Design review of a minibinder against a Massilia DUF4124 domain-containing protein

Target sequence: MVRMLVVLASLVACAQVSSQTVYKCSANGKVTYGEQPCSAGAQATLDVPPPPPPDPELKERLARQKALADSLEKDRREAQVQAATAARPAAAARPSPQMQRCEKLRLQLRWAEEDLRKAAGPATEALRLKAQRQAEAMAVECQR

Starting binder sequence: SEIEEFREEMEDWINDLRNLKEVDPEAAKRIAKRMKDRLGYFLAQNEQEMSAEDAQELFSLLEAFKEIEKQ

Modelled complex:
Amino acid sequence: MVRMLVVLASLVACAQVSSQTVYKCSANGKVTYGEQPCSAGAQATLDVPPPPPPDPELKERLARQKALADSLEKDRREAQVQAATAARPAAAARPSPQMQRCEKLRLQLRWAEEDLRKAAGPATEALRLKAQRQAEAMAVECQR
Amino acid sequence: SEIEEFREEMEDWINDLRNLKEVDPEAAKRIAKRMKDRLGYFLAQNEQEMSAEDAQELFSLLEAFKEIEKQ
């Protein structure tokens, strides 16, 4: 009757948790990697994060997420192309020289009217006259 | 934002792993697999808060980790 046992010591061979450390050394704009601490320059260690929780559906979830993101980006690009195409005939229309002069005078009149609205004191009369003269020039040029 | 900070962390890891691969390719492959799994988990956990543009940027980084893992 031998109950020997074998309580063999579980020599837990402690699997040495390998604390392998990789040092990132930065000196003189140069980066090197090694197993020894840096002798000079800035030192950092590469500390690898732990694994994430298991997710047996992760692969399928990622595939659906990627497909959705790709589809939305494709729709966005197609909308951009359609908007650019719809705008192209208007962008290709070139205003005549008279239309360009008329548009310039309209802008100048708008600025003169703005200056008049902001005016106070003795400058007001000069600004009123300037706006009046620009309106007259615009009326002549924009009638055709 | 949390998504931008994570993206920057992943980009830093990719750069470090490309350099590490020149010195210790097997370590670079192991860490690339770990970071690929981490990035995949982050994508899945943050799906509802992530724009399509952010997701595409992170999926491109996922491909970079896969490349380091292979060769």

The site on this DUF4124 protein had three parts: a strand region around Tyr33 and Leu46, a loop from Val48 through a run of prolines to Pro53, and a helix bearing Leu58 to Glu73. The 71-residue binder laid its first helix against the strands, its second along the prolines and onto the target helix, and its third farther along that helix. All structures and binding effects were predicted from computer models, not measured.

With Ile31Leu + Arg34Met + Met35Ser introduced into the binder, predicted affinity fell sharply. The original residues had covered target Val48 to Pro51, with Arg34 hydrogen-bonding to the backbone of target Pro49. The mutant could not be placed reliably, suggesting that this hold on the loop mattered.

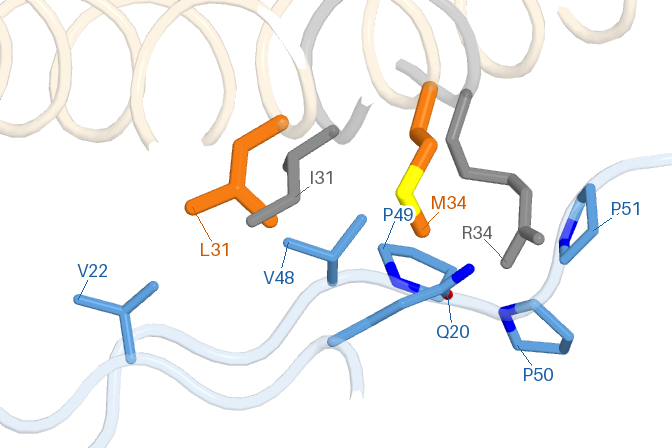
Arg34Met and Ile31Leu near target Val48 to Pro51, with old side chains gray, new ones orange and target residues blue. In every panel, a dashed line is a polar contact in that particular model; only those that persist from model to model count as bonds in the text.

Carrying Asp12Arg + Arg34Lys, the binder was predicted to be weaker than the starting design. Position 12 had no stable contact in either form. Lys34 still met target Val48 but gave up the prolines and the hydrogen bond, and binder Ala44 lost its backbone bond to target Arg61.

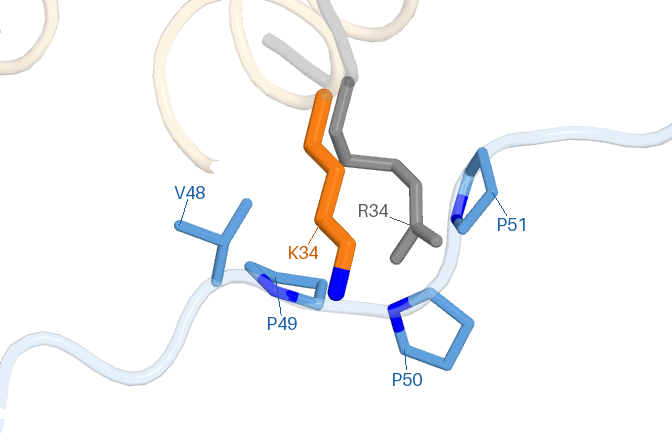
Arg34Lys beside target Val48 to Pro51.

Computed affinity after Leu20Tyr + Gly40Thr + Phe59Pro stood below that of the start. Tyr20 gained packing on target Val22 and Tyr33, and Thr40 on target Leu62, but position 59 let go of target Leu62, Gln65 and Lys66. Proline may also have distorted the binder's third helix.

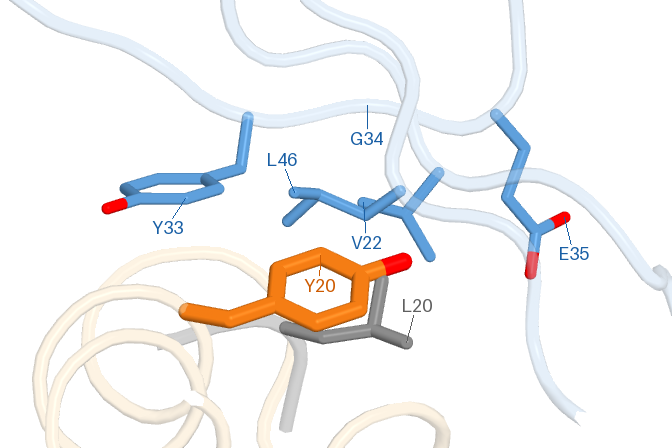
Leu20Tyr beside target Val22 and Tyr33.

Calculations indicated that Arg38Met + Gly40Ser + Ala52Tyr was about neutral for binding. Met38 added target Pro52, Tyr52 spread from target Leu72 to Leu68 and Ala69, and Ser40 only grazed the target helix, as glycine had. The extra contacts brought no evident net benefit, and the starting design remained the best.

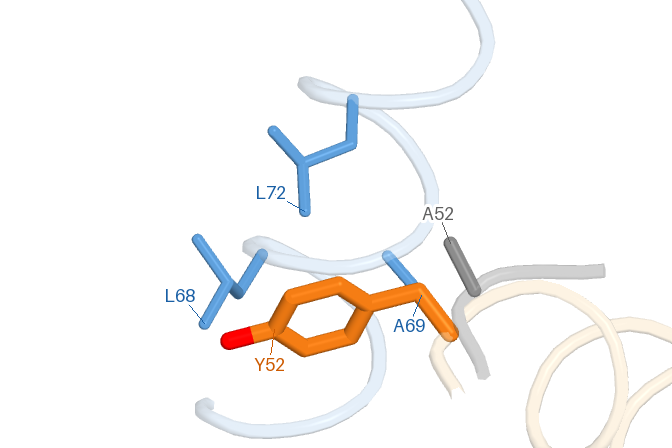
Ala52Tyr beside target Leu68, Ala69 and Leu72.

Ala27Phe + Arg38Phe registered a gain in predicted affinity and was carried forward. Where alanine had made no lasting contact, Phe27 lay against target Val22, Gly34 and Glu35. Phe38 replaced a charged side chain on target Pro49, and aromatic rings generally pack well against proline. Either substitution could have supplied the gain.

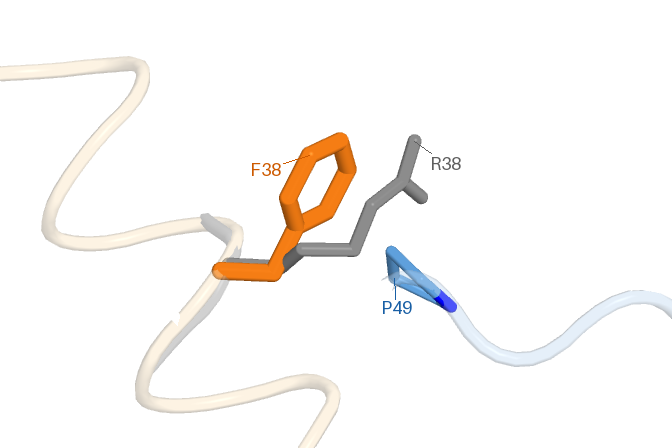
Arg38Phe at target Pro49, with the old binder overlaid on the new pose.

Against the best design so far, the Tyr41Glu + Gln48Lys mutant bound more weakly in the model. Tyr41 had covered target Pro52 and Pro53, whereas glutamate kept only Pro52 and brought a probably repulsive charge near target Asp55. Binder position 48 stayed out of steady contact.

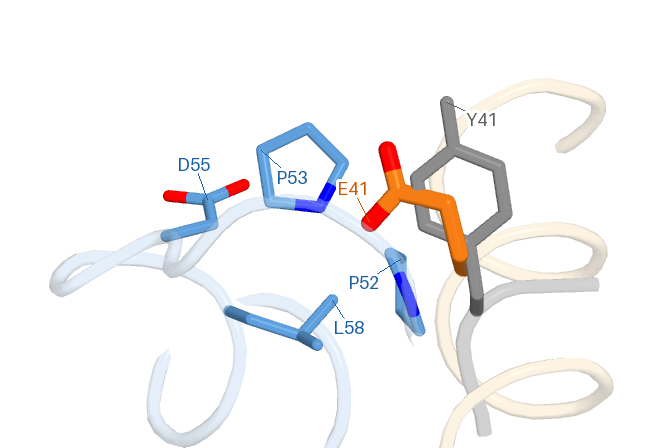
Tyr41Glu near target Pro52, Pro53 and Asp55.

With Asp16Glu + Ala44Val + Gln56Leu introduced, predicted affinity rose, and all three were kept. Glu16 preserved the salt bridge to target Lys24 and the hydrogen bond to Tyr33. Val44 packed against target Leu58, Arg61 and Leu62, which alanine had only brushed, while Leu56 traded a hydrogen bond with target Asp70 for packing. Fuller nonpolar coverage of the target helix was a plausible cause.

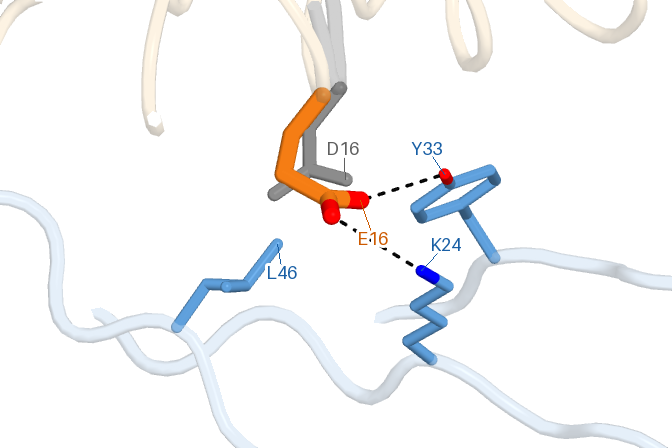
Asp16Glu beside target Lys24, Tyr33 and Leu46.

Modelled affinity after Leu17Ile + Ala55Thr stood about level with the best design so far, and neither was retained. Position 17 made no steady contact, and the closer fit of Thr55 against target Gln65 and Ala69 brought no apparent advantage.

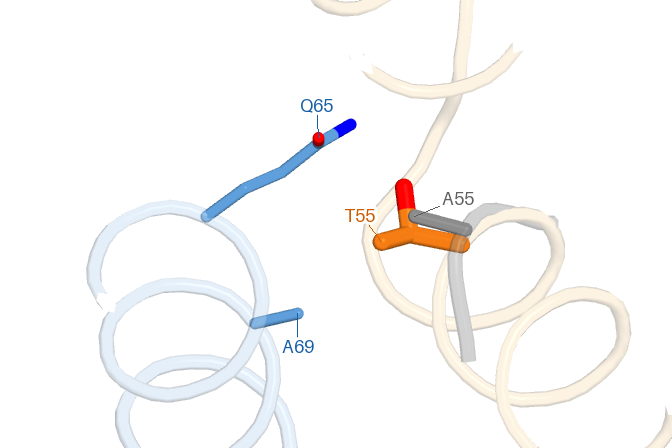
Ala55Thr beside target Gln65 and Ala69.

Calculations indicated that Tyr41Arg + Val44Gly + Glu47Lys disfavored the complex. Arg41 lost target Pro53, and Lys47 lost target Gln65. Gly44 made a backbone hydrogen bond to target Arg61 but had no side chain to replace valine's packing, so all three positions covered less of the target.

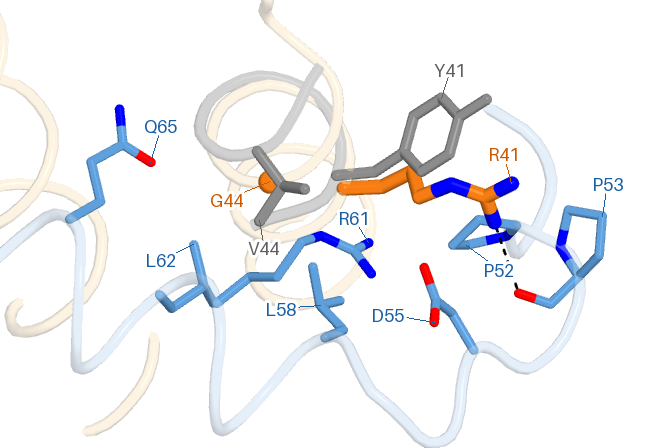
Val44Gly and Tyr41Arg near target Pro52, Pro53, Leu58, Arg61 and Leu62.

Trp13Met + Phe27Ser + Leu56His registered a large drop in predicted affinity. Met13 lacked tryptophan's contacts with target Asp47 and Val48, Ser27 exchanged ring packing for a hydrogen bond to target Glu35, and His56 retained only target Glu73. The binder shifted, perhaps for want of the two large rings, and its Glu16 lost the bonds to target Lys24 and Tyr33.

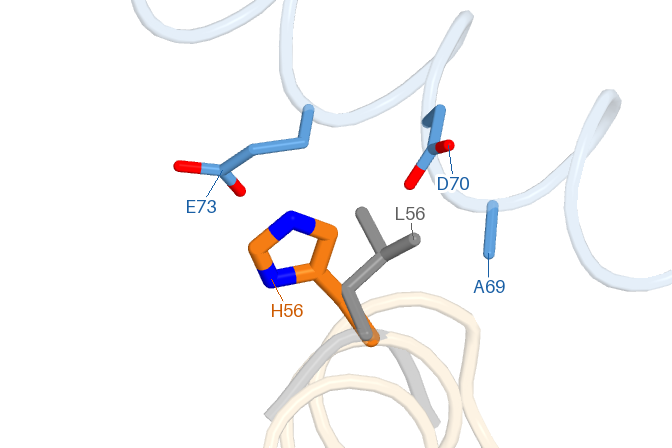
Leu56His near target Ala69, Asp70 and Glu73, with the old binder overlaid on the new pose.

Compared with the best design so far, the Glu16Asp + Arg34His mutant was expected to bind more weakly. Asp16 kept glutamate's polar bonds, and His34 kept the bond to the backbone of target Pro49. The cost may have been indirect, since binder Ile31 came away from target Val48 and binder Asp37 from target Pro52.

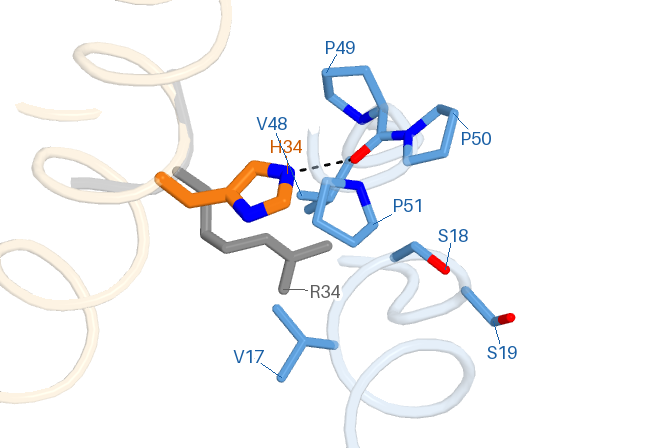
Arg34His beside target Val48 to Pro51.

With Ile31Trp + Glu47Gln introduced, computed affinity fell. Trp31 reached beyond target Val48 to Gln20 and Val22, and Gln47 stayed on target Gln65. Binder Asn19 lost target Tyr33, however, hinting that the bulky ring disturbed the fit nearby.

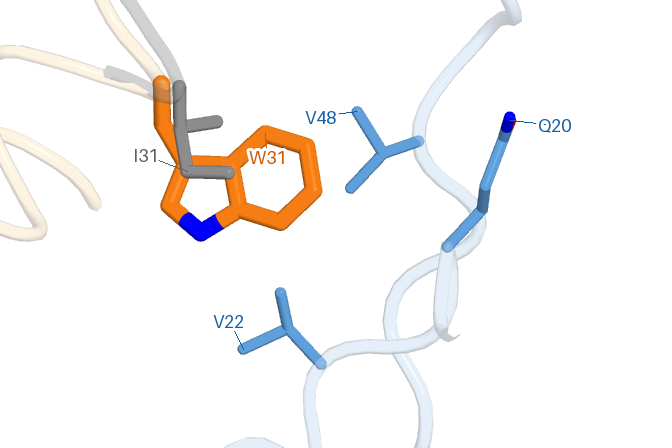
Ile31Trp among target Gln20, Val22 and Val48.

Carrying Glu16Ile + Ile31Val + Gly40Glu, the binder was predicted to be stronger and became the best design so far. Ile16 gave up the salt bridge and hydrogen bond, packing instead against target Tyr33 and Leu46. Val31 and binder Trp13 both gained target Val22, while Glu40 lay against target Leu58 and Leu62, presumably through its methylene groups. The combined packing seemed to outweigh the lost polar bonds.

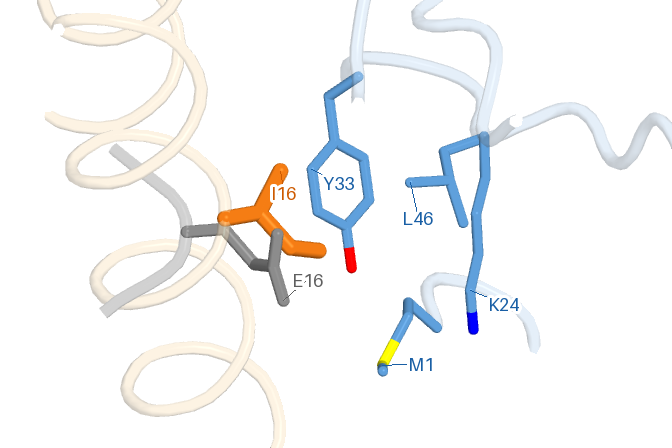
Glu16Ile beside target Lys24, Tyr33 and Leu46.

Predicted affinity after Asp12Asn + Asp37Asn + Phe59Leu stood below that of this new best. Asn12 lost a contact with target Met1, while Asn37 stayed on target Pro52. Leu59 held target Lys66 but not Leu62 or Gln65, suggesting that it was too small to span phenylalanine's patch.

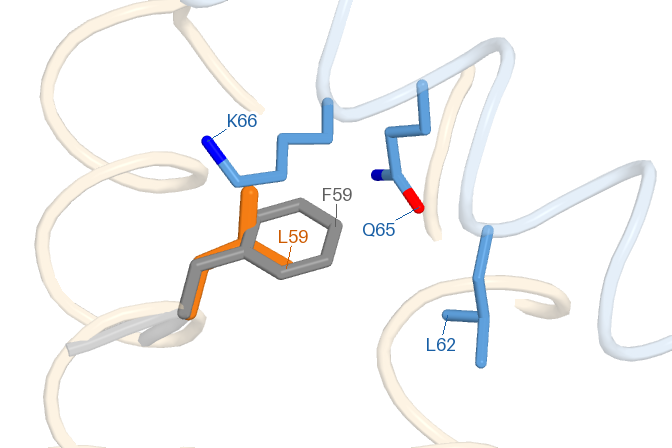
Phe59Leu beside target Leu62, Gln65 and Lys66.

Calculations indicated that Leu17Ile + Glu47Ala + Ala55Thr left binding about unchanged, and the mutant was not kept. Ile17 remained off the interface, Thr55 again met target Gln65 and Ala69, and Ala47 still touched target Gln65. The charge of binder Glu47 therefore appeared dispensable in this combination.

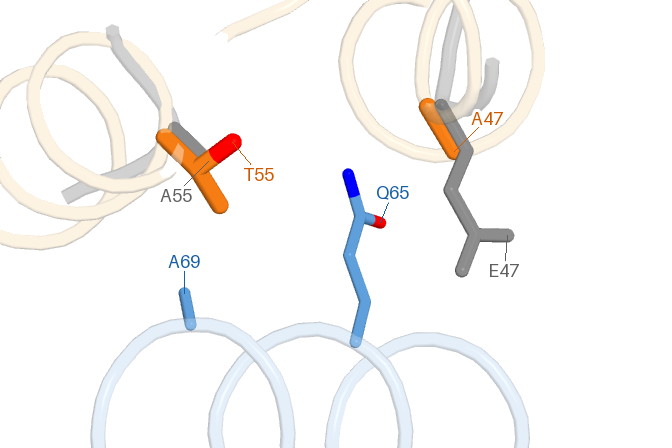
Glu47Ala and Ala55Thr near target Gln65 and Ala69.

Arg30Lys + Glu40Trp registered a steep loss of predicted affinity. Lysine did not maintain the salt bridge from binder Arg30 to target Glu35, despite having the same charge. Trp40, though larger than glutamate, met target Leu62 without Leu58. Either loss could have contributed.

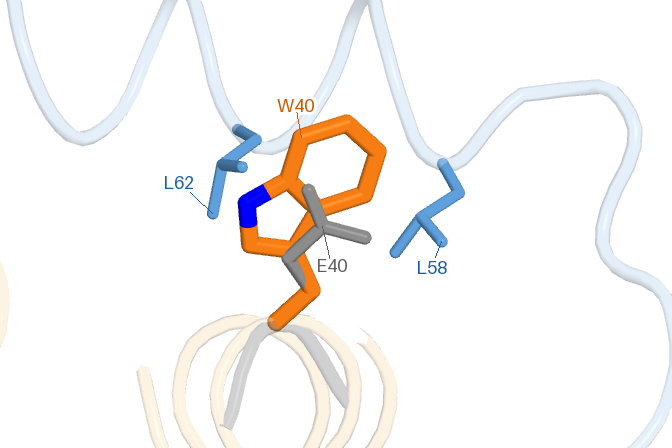
Glu40Trp beside target Leu58 and Leu62.

Set against the best design so far, the Ile16Glu + Glu40Gln mutant bound more weakly in the model. Glu16 restored the bonds to target Lys24 and Tyr33 but lost packing on Tyr33, and binder Trp13 and Phe27 lost target Val22 and Gln20, respectively. Gln40 kept both target leucines, which pointed toward position 16, although removing the charge at 40 could also have mattered.

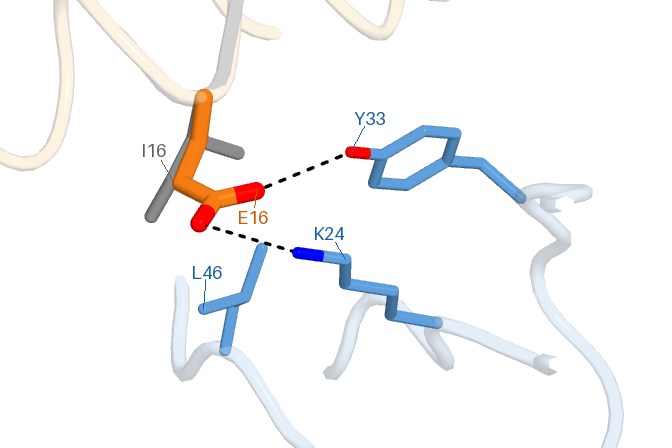
Ile16Glu near target Lys24, Tyr33 and Leu46, with the old binder overlaid on the new pose.

The best design overall differed from the start by Asp16Ile + Ala27Phe + Ile31Val + Arg38Phe + Gly40Glu + Ala44Val + Gln56Leu. It was predicted to bind far better, with a confidently modelled interface.

Final binder sequence: SEIEEFREEMEDWINILRNLKEVDPEFAKRVAKRMKDFLEYFLVQNEQEMSAEDALELFSLLEAFKEIEKQ

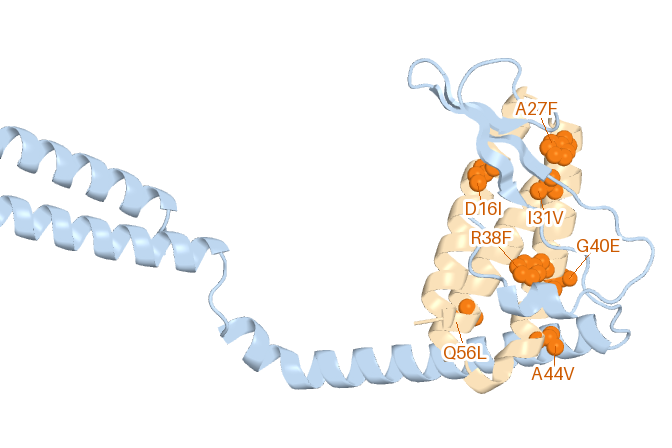
The final complex, with the target pale blue, the binder pale orange and the substituted side chains as orange spheres.

The predictions favored largely nonpolar coverage of all three parts of the site, although no substitution was tested alone. Against the strand region, they favored binder aromatics at 13 and 27, branched aliphatics at 16 and 31, and Arg30 paired with target Glu35. Along the prolines, they favored binder Arg34 and rings at 38 and 41. Against the target helix, they favored binder Glu40 and the hydrophobic Val44, Leu56 and Phe59, alongside the unchanged Leu43.

The predictions disfavored mutants that removed these aromatic rings, swapped lysine for binder Arg30 or Arg34, placed an acid near target Asp55, or put tryptophan at 31 or 40. Larger side chains at binder positions 52 and 55 added contacts without an evident predicted benefit.